This site on Immunity protein 63 domain-containing protein poses a mixed chemical problem: aromatic and aliphatic side chains lie beside an acidic helix, with basic residues and asparagines nearby. A binder has to cover the greasy surface without stranding those polar groups.

Target sequence: MKIKESDGTIIKVFAIYWFGNETYFYGLPKNYGGLLAYRASQVSIIDPEISFNAIYFENNAKSIQHWALIKEKLLDDILERDDVAYNRFVEILKAEGQIEPDFY

Starting minibinder, 90 residues: SMSALDFIRLLREKLEKYIASGDEADAEEVKEALRARTKEVRSEIEKGNSAYQDEQGLHYLVKMFFYEKDYEGALEYAREVEAQLAAEAQ

Backbone model:
């Protein structure tokens, strides 16, 4: 799944969250070292296909997430900017062909 | 231990304090509260307490916005979660 920011930057998305009347995309920007939240009201969807194995996660904030964020318990650590968890997630994404082999 | 509502109120108050002060010690208090609650919630989920699974999702976006330095977004989202939890408690 890909979104485009107002400045034309293209971001690959690996989780979707719904809360209230807003949809949030967890995107993987280059040269950042983590995930960012993007409000659906502030971006354009340029590729709506979810091409990764996803886990449905229902709580007060319903979500779908890349399986590794849940099954390897990477999400919380990535959100707290843990480099080990981030690098593990990127390694998995490269192995799946979700991101370029030279992504950083 | 705190309820989810008590925690989100504490978190909102700490966010408001940091936004007002600009003091990095106040930012560290927000991070410490988030880390401690994350550990507690993760532990309770491992014990099979599904109520904590519902809470875990509620503060992901507060954490996400805070660490990306969108402090007003973190505060706005925390206020929405507080209002939802307060309404559910009635």

All structures were computer models, and the effects on binding were predicted from them, not measured.

At the outset, binder helix 3 supplied most of the interface, helix 2 met target Lys73, Asp76 and Asp77, and helix 4 covered target Phe19. Each trial made swaps in the template, meaning the best binder so far.

## Trial 1: positions 65 and 67

With p.Phe65His and p.Tyr67Glu, the design ranked far lower. Binder Phe65 had rested against target Tyr24, Ala37 and Arg39, and binder Tyr67 against target Leu79, Glu80 and Arg81. The variant could not be placed reliably, so lost hydrophobic cover is only a plausible explanation.

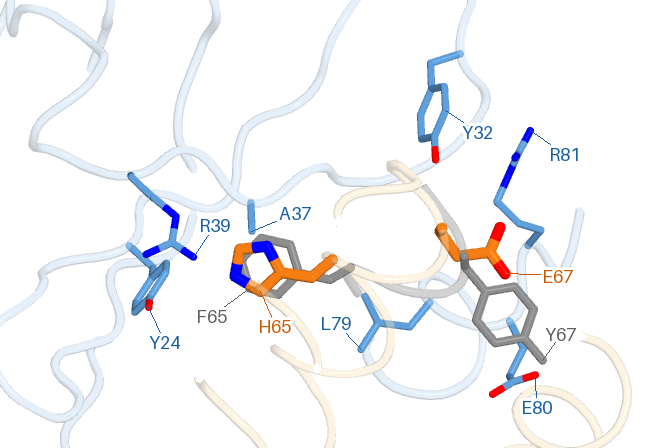
Swaps p.Phe65His and p.Tyr67Glu, old side chains gray and new orange, with target Tyr24, Arg39, Leu79 and Arg81 in blue. These views use one predicted model apiece and draw its polar contacts as dashes; the text follows the consensus of the predictions, so the two can differ.

## Trial 2: positions 77 and 80

Together, p.Tyr77Ile and p.Glu80Asp were expected to hurt badly. Both original helix 4 residues touched target Phe19. Shorter side chains may not reach that ring, though no trustworthy complex emerged to show it.

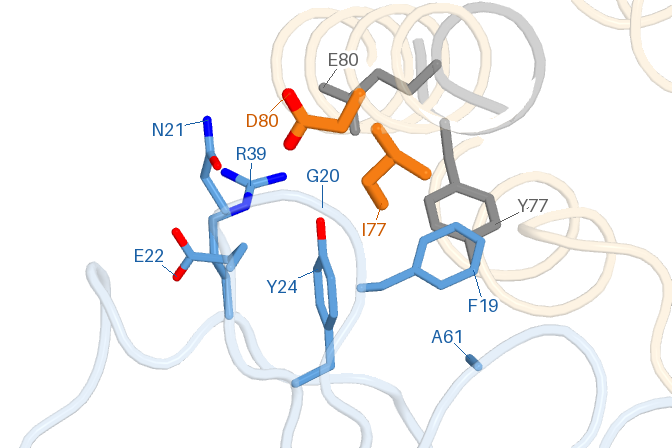
Swaps p.Tyr77Ile and p.Glu80Asp with target Phe19, Tyr24 and Arg39.

## Trial 3: positions 38 and 70

The pair p.Thr38Tyr and p.Asp70Trp ranked far below the template. Binder Thr38 had sat against target Asp76, while the binder's loop residue Asp70 grazed target Arg39. The large rings may have crowded the interface, but the binding geometry was left uncertain.

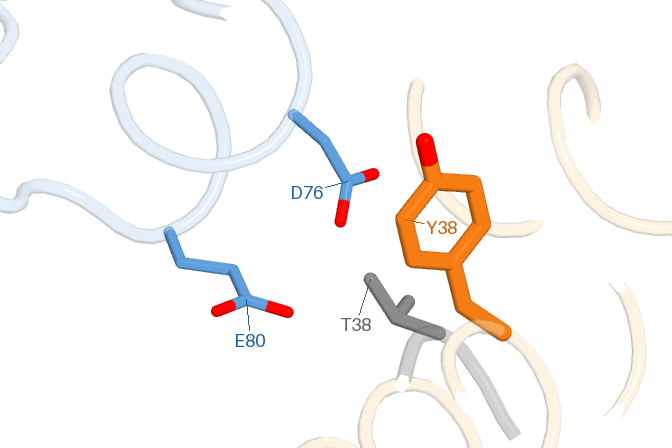
Swap p.Thr38Tyr with target Asp76 and Glu80.

## Trial 4: positions 58 and 67

Combining p.Leu58Gly and p.Tyr67Val sent the ranking sharply lower, and no dependable arrangement was found. Glycine removed the side chain that met target Asn60 and may have loosened helix 3. Valine probably could not span target Leu79 to Arg81 as tyrosine had.

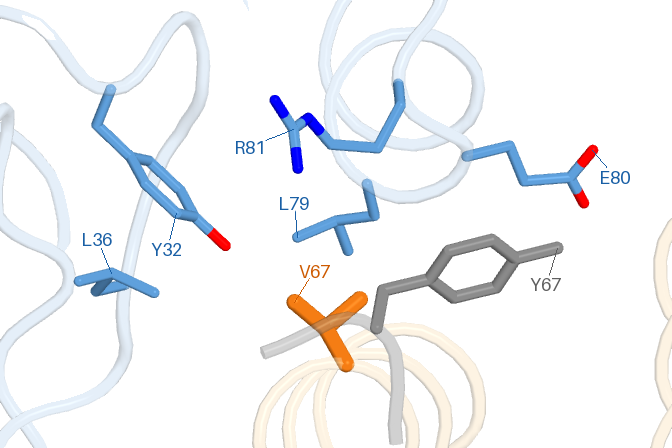
Swap p.Tyr67Val with target Leu79, Glu80 and Arg81.

## Trial 5: position 68

The single swap p.Glu68Gln improved the modelled interface and entered the template. Glutamine kept the contact with target Leu36 and the hydrogen bond to the backbone of target Ala37, and now also nestled against that alanine. A neutral amide is probably cheaper to bury here than a carboxylate.

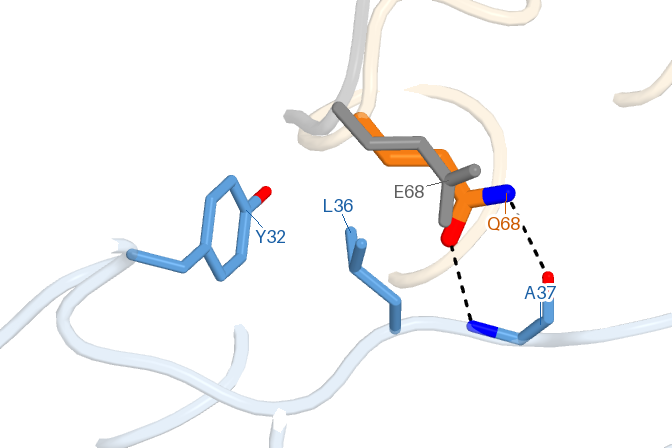
Swap p.Glu68Gln with target Tyr32, Leu36 and Ala37.

## Trial 6: positions 54, 60 and 70

A design carrying p.Asp54Asn, p.Tyr60Arg and p.Asp70Glu ranked higher and became the template. Binder Arg60 gave up tyrosine's contact with target Tyr17, but still lay along target Leu75 and Leu79 and added a salt bridge to target Asp76. Binder residue 54 traded contact with target Asn59 for a hydrogen bond to neighbouring Asn60, and binder Glu70 retained a salt bridge to target Arg39. Arginine's long stem and charged tip seem suited to the acidic helix, although no swap was isolated.

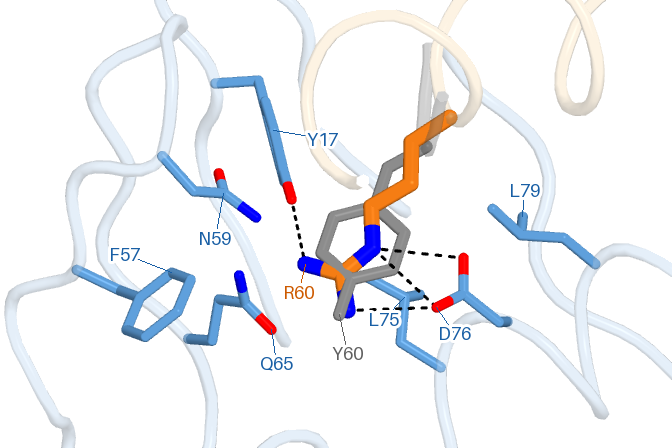
Swap p.Tyr60Arg with target Tyr17, Leu75, Asp76 and Leu79.

## Trial 7: positions 40 and 61

The swaps p.Glu40Tyr and p.Leu61Gln were expected to help, and both were kept. Binder residue 40 had no persistent target contact in either form, and binder Gln61 met target Phe19 as leucine had. The contacts do not explain the gain.

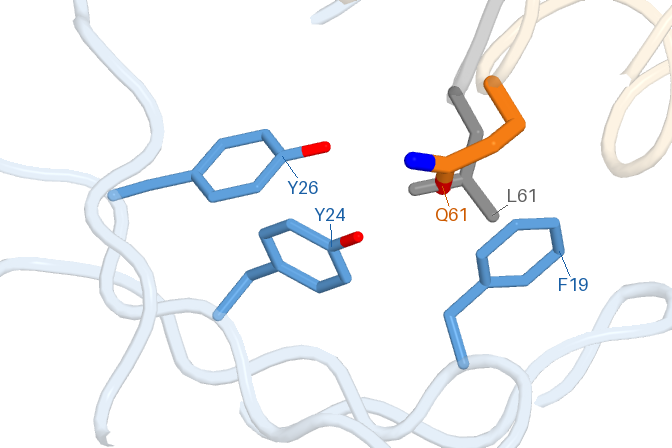
Swap p.Leu61Gln with target Phe19, Tyr24 and Tyr26.

## Trial 8: position 60

The modelled interface deteriorated severely with p.Arg60Ala. Arginine had hydrogen-bonded to target Tyr17, covered target Leu75 and Leu79, and paired with target Asp76; alanine touched only the tyrosine. Nearby hydrogen bonds to target Asn59 and Asn60 also vanished, suggesting that a long side chain here helps seat helix 3.

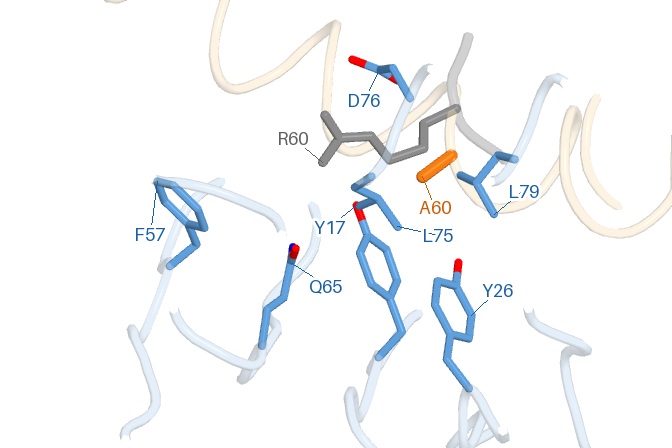
Swap p.Arg60Ala with target Tyr17, Leu75, Asp76 and Leu79.

## Trial 9: positions 35 and 38

With p.Arg35Lys and p.Thr38Phe, the binder ranked lower. Lysine, like arginine, only brushed target Glu80. Phenylalanine stayed against target Asp76 but lost threonine's hydrogen bond to target Glu80, so a hydroxyl may suit this acidic surface better.

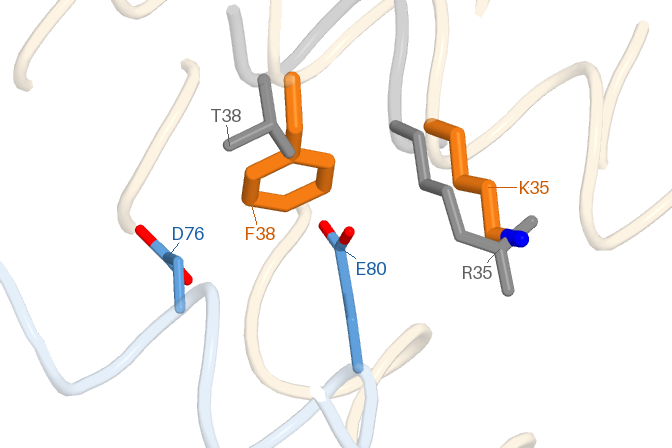
Swaps p.Arg35Lys and p.Thr38Phe with target Asp76 and Glu80.

## Trial 10: positions 67 and 70

Introducing p.Tyr67Arg and p.Glu70Asp was expected to hurt greatly, and the complex could not be modelled with confidence. Aspartate at binder position 70 had been tolerated earlier, so suspicion falls on losing the ring that lay across target Leu79, Glu80 and Arg81.

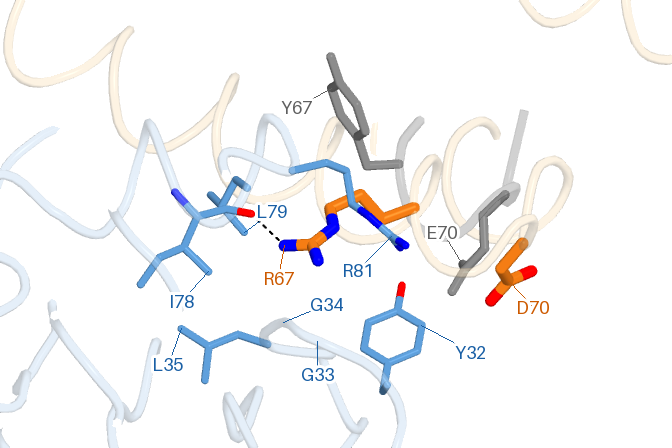
Swaps p.Tyr67Arg and p.Glu70Asp with target Tyr32, Leu79 and Arg81.

## Trial 11: positions 53 and 61

The ranking was essentially unchanged by p.Gln53Asn and p.Gln61Arg, and the template stayed. Binder residue 53 remained at the fringe of target Asn59, while binder Arg61 preserved the contact with target Phe19. Both positions appear to allow some latitude.

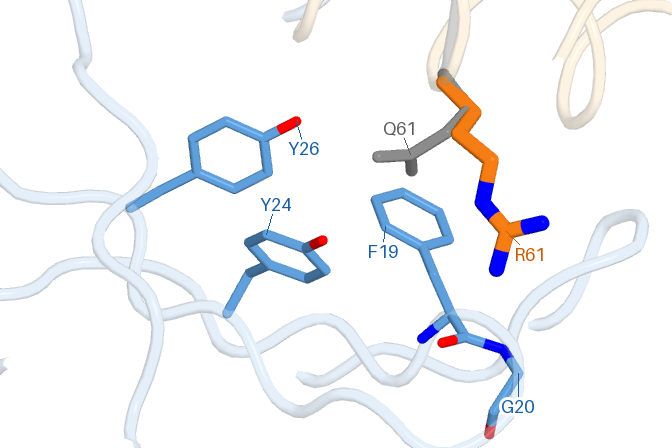
Swap p.Gln61Arg with target Phe19, Tyr24 and Tyr26.

## Trial 12: positions 35 and 70

After p.Arg35Met and p.Glu70Lys, the modelled interface deteriorated. Methionine made fuller contact with target Glu80, but lysine forfeited the salt bridge to target Arg39 and merely skimmed target Ala37. The charge reversal is the likelier cause.

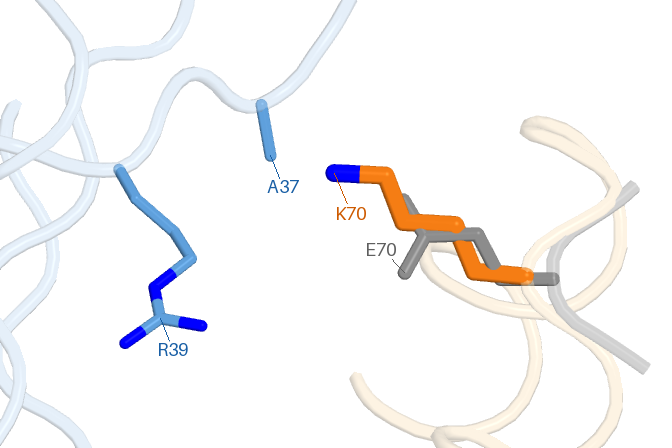
Swap p.Glu70Lys with target Ala37 and Arg39.

## Trial 13: positions 35 and 57

Pairing p.Arg35Lys with p.Gly57His gave a lower rank. Binder residue 35 stayed marginal. Histidine reached target Tyr17 and Phe57, but glycine's backbone-to-backbone hydrogen bond with target Asn59 disappeared. A side chain here probably prevents that close approach.

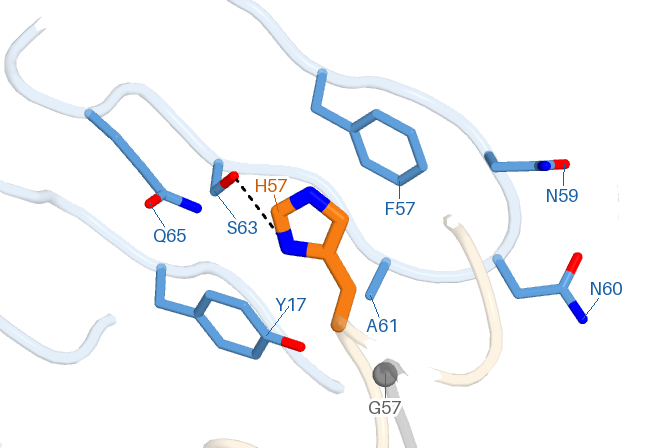
Swap p.Gly57His with target Tyr17, Phe57 and Asn59.

## Trial 14: positions 43 and 58

The modelled interface improved with p.Ser43Ala and p.Leu58Ile, which were carried forward. Binder residue 43 made no lasting target contact, and isoleucine touched target Asn60 less than leucine had, while binder Tyr77 gained a hydrogen bond to that asparagine. This bond or alanine's preference for helices may have contributed, but the contacts leave the cause open.

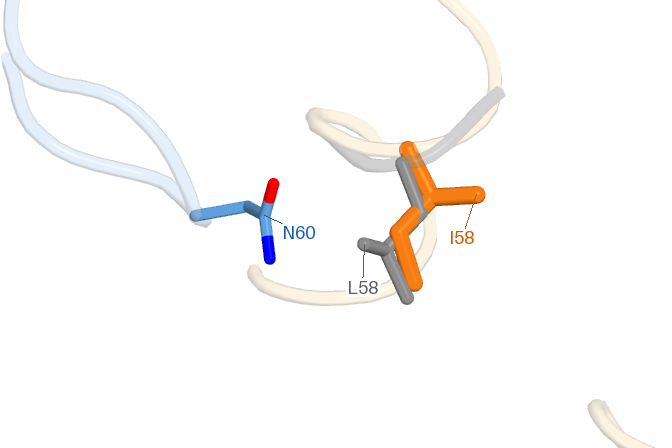
Swap p.Leu58Ile with target Asn60.

## Trial 15: positions 53, 54 and 68

The combination of p.Gln53Ala, p.Asn54Asp and p.Gln68Ser ranked much lower. Serine still touched target Leu36 but lost the hydrogen bond to target Ala37, presumably for lack of reach. Binder Ala53 and Asp54 hydrogen-bonded to target Asn59 and Asn60 respectively, yet binder Gly57 lost its backbone bond to that loop. Either region could account for the drop.

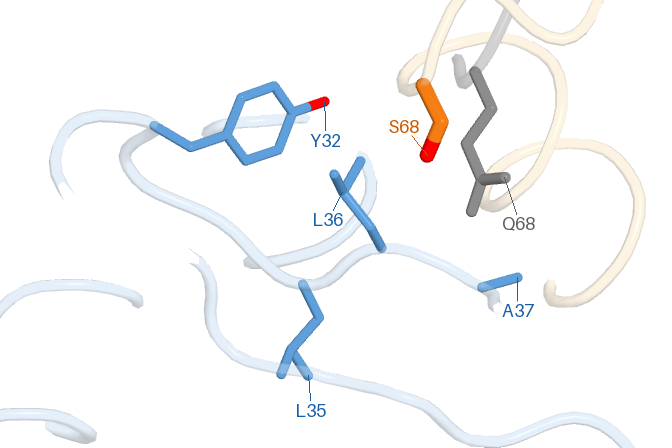
Swap p.Gln68Ser with target Leu36 and Ala37.

## Trial 16: positions 46 and 57

Making p.Glu46Asn and p.Gly57Gln together was expected to hurt. At binder position 46, the salt bridge to target Lys73 became a hydrogen bond. Binder Gln57 engaged target Tyr17 but, like histidine, lost the backbone bond to target Asn59, again suggesting that glycine fits best.

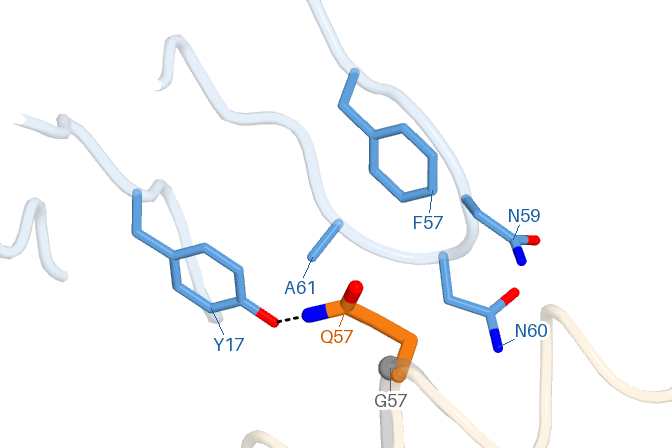
Swap p.Gly57Gln with target Tyr17, Phe57 and Asn59.

## What the target wants

The best design came from trial 14 and ranked far higher than the start. It carried p.Glu40Tyr, p.Ser43Ala, p.Asp54Asn, p.Leu58Ile, p.Tyr60Arg, p.Leu61Gln, p.Glu68Gln and p.Asp70Glu.

Final sequence: SMSALDFIRLLREKLEKYIASGDEADAEEVKEALRARTKYVRAEIEKGNSAYQNEQGIHRQVKMFFYQKEYEGALEYAREVEAQLAAEAQ

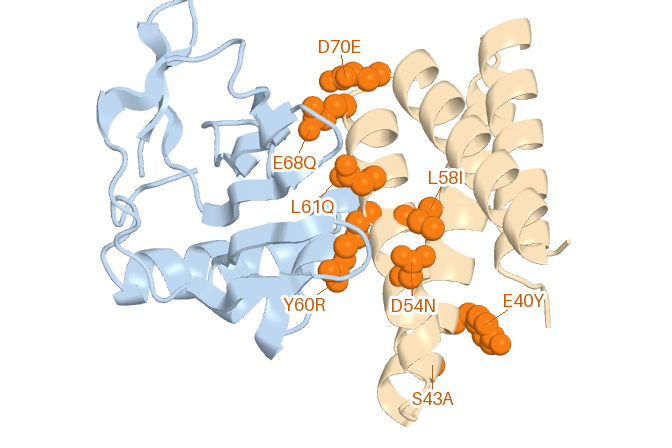
The final complex, target pale blue and binder pale orange, with side chains that differ from the start as orange spheres.

The predictions favor an interface carried by binder helix 3. The clearest evidence, from single swaps, supports a long side chain at position 60, with arginine serving both the target's leucines and its Asp76, and glutamine at 68 to reach the backbone of target Ala37.

Combined swaps point less firmly to glycine at binder position 57 and aromatic rings at 65, 67 and 77. Around these, the models favor threonine at binder position 38 and acids at 46 and 70, facing target Lys73 and Arg39. They argue against shortening binder residues 60 or 68, adding bulk at 38 or 57, removing the ring at 67, or placing a positive charge at 70.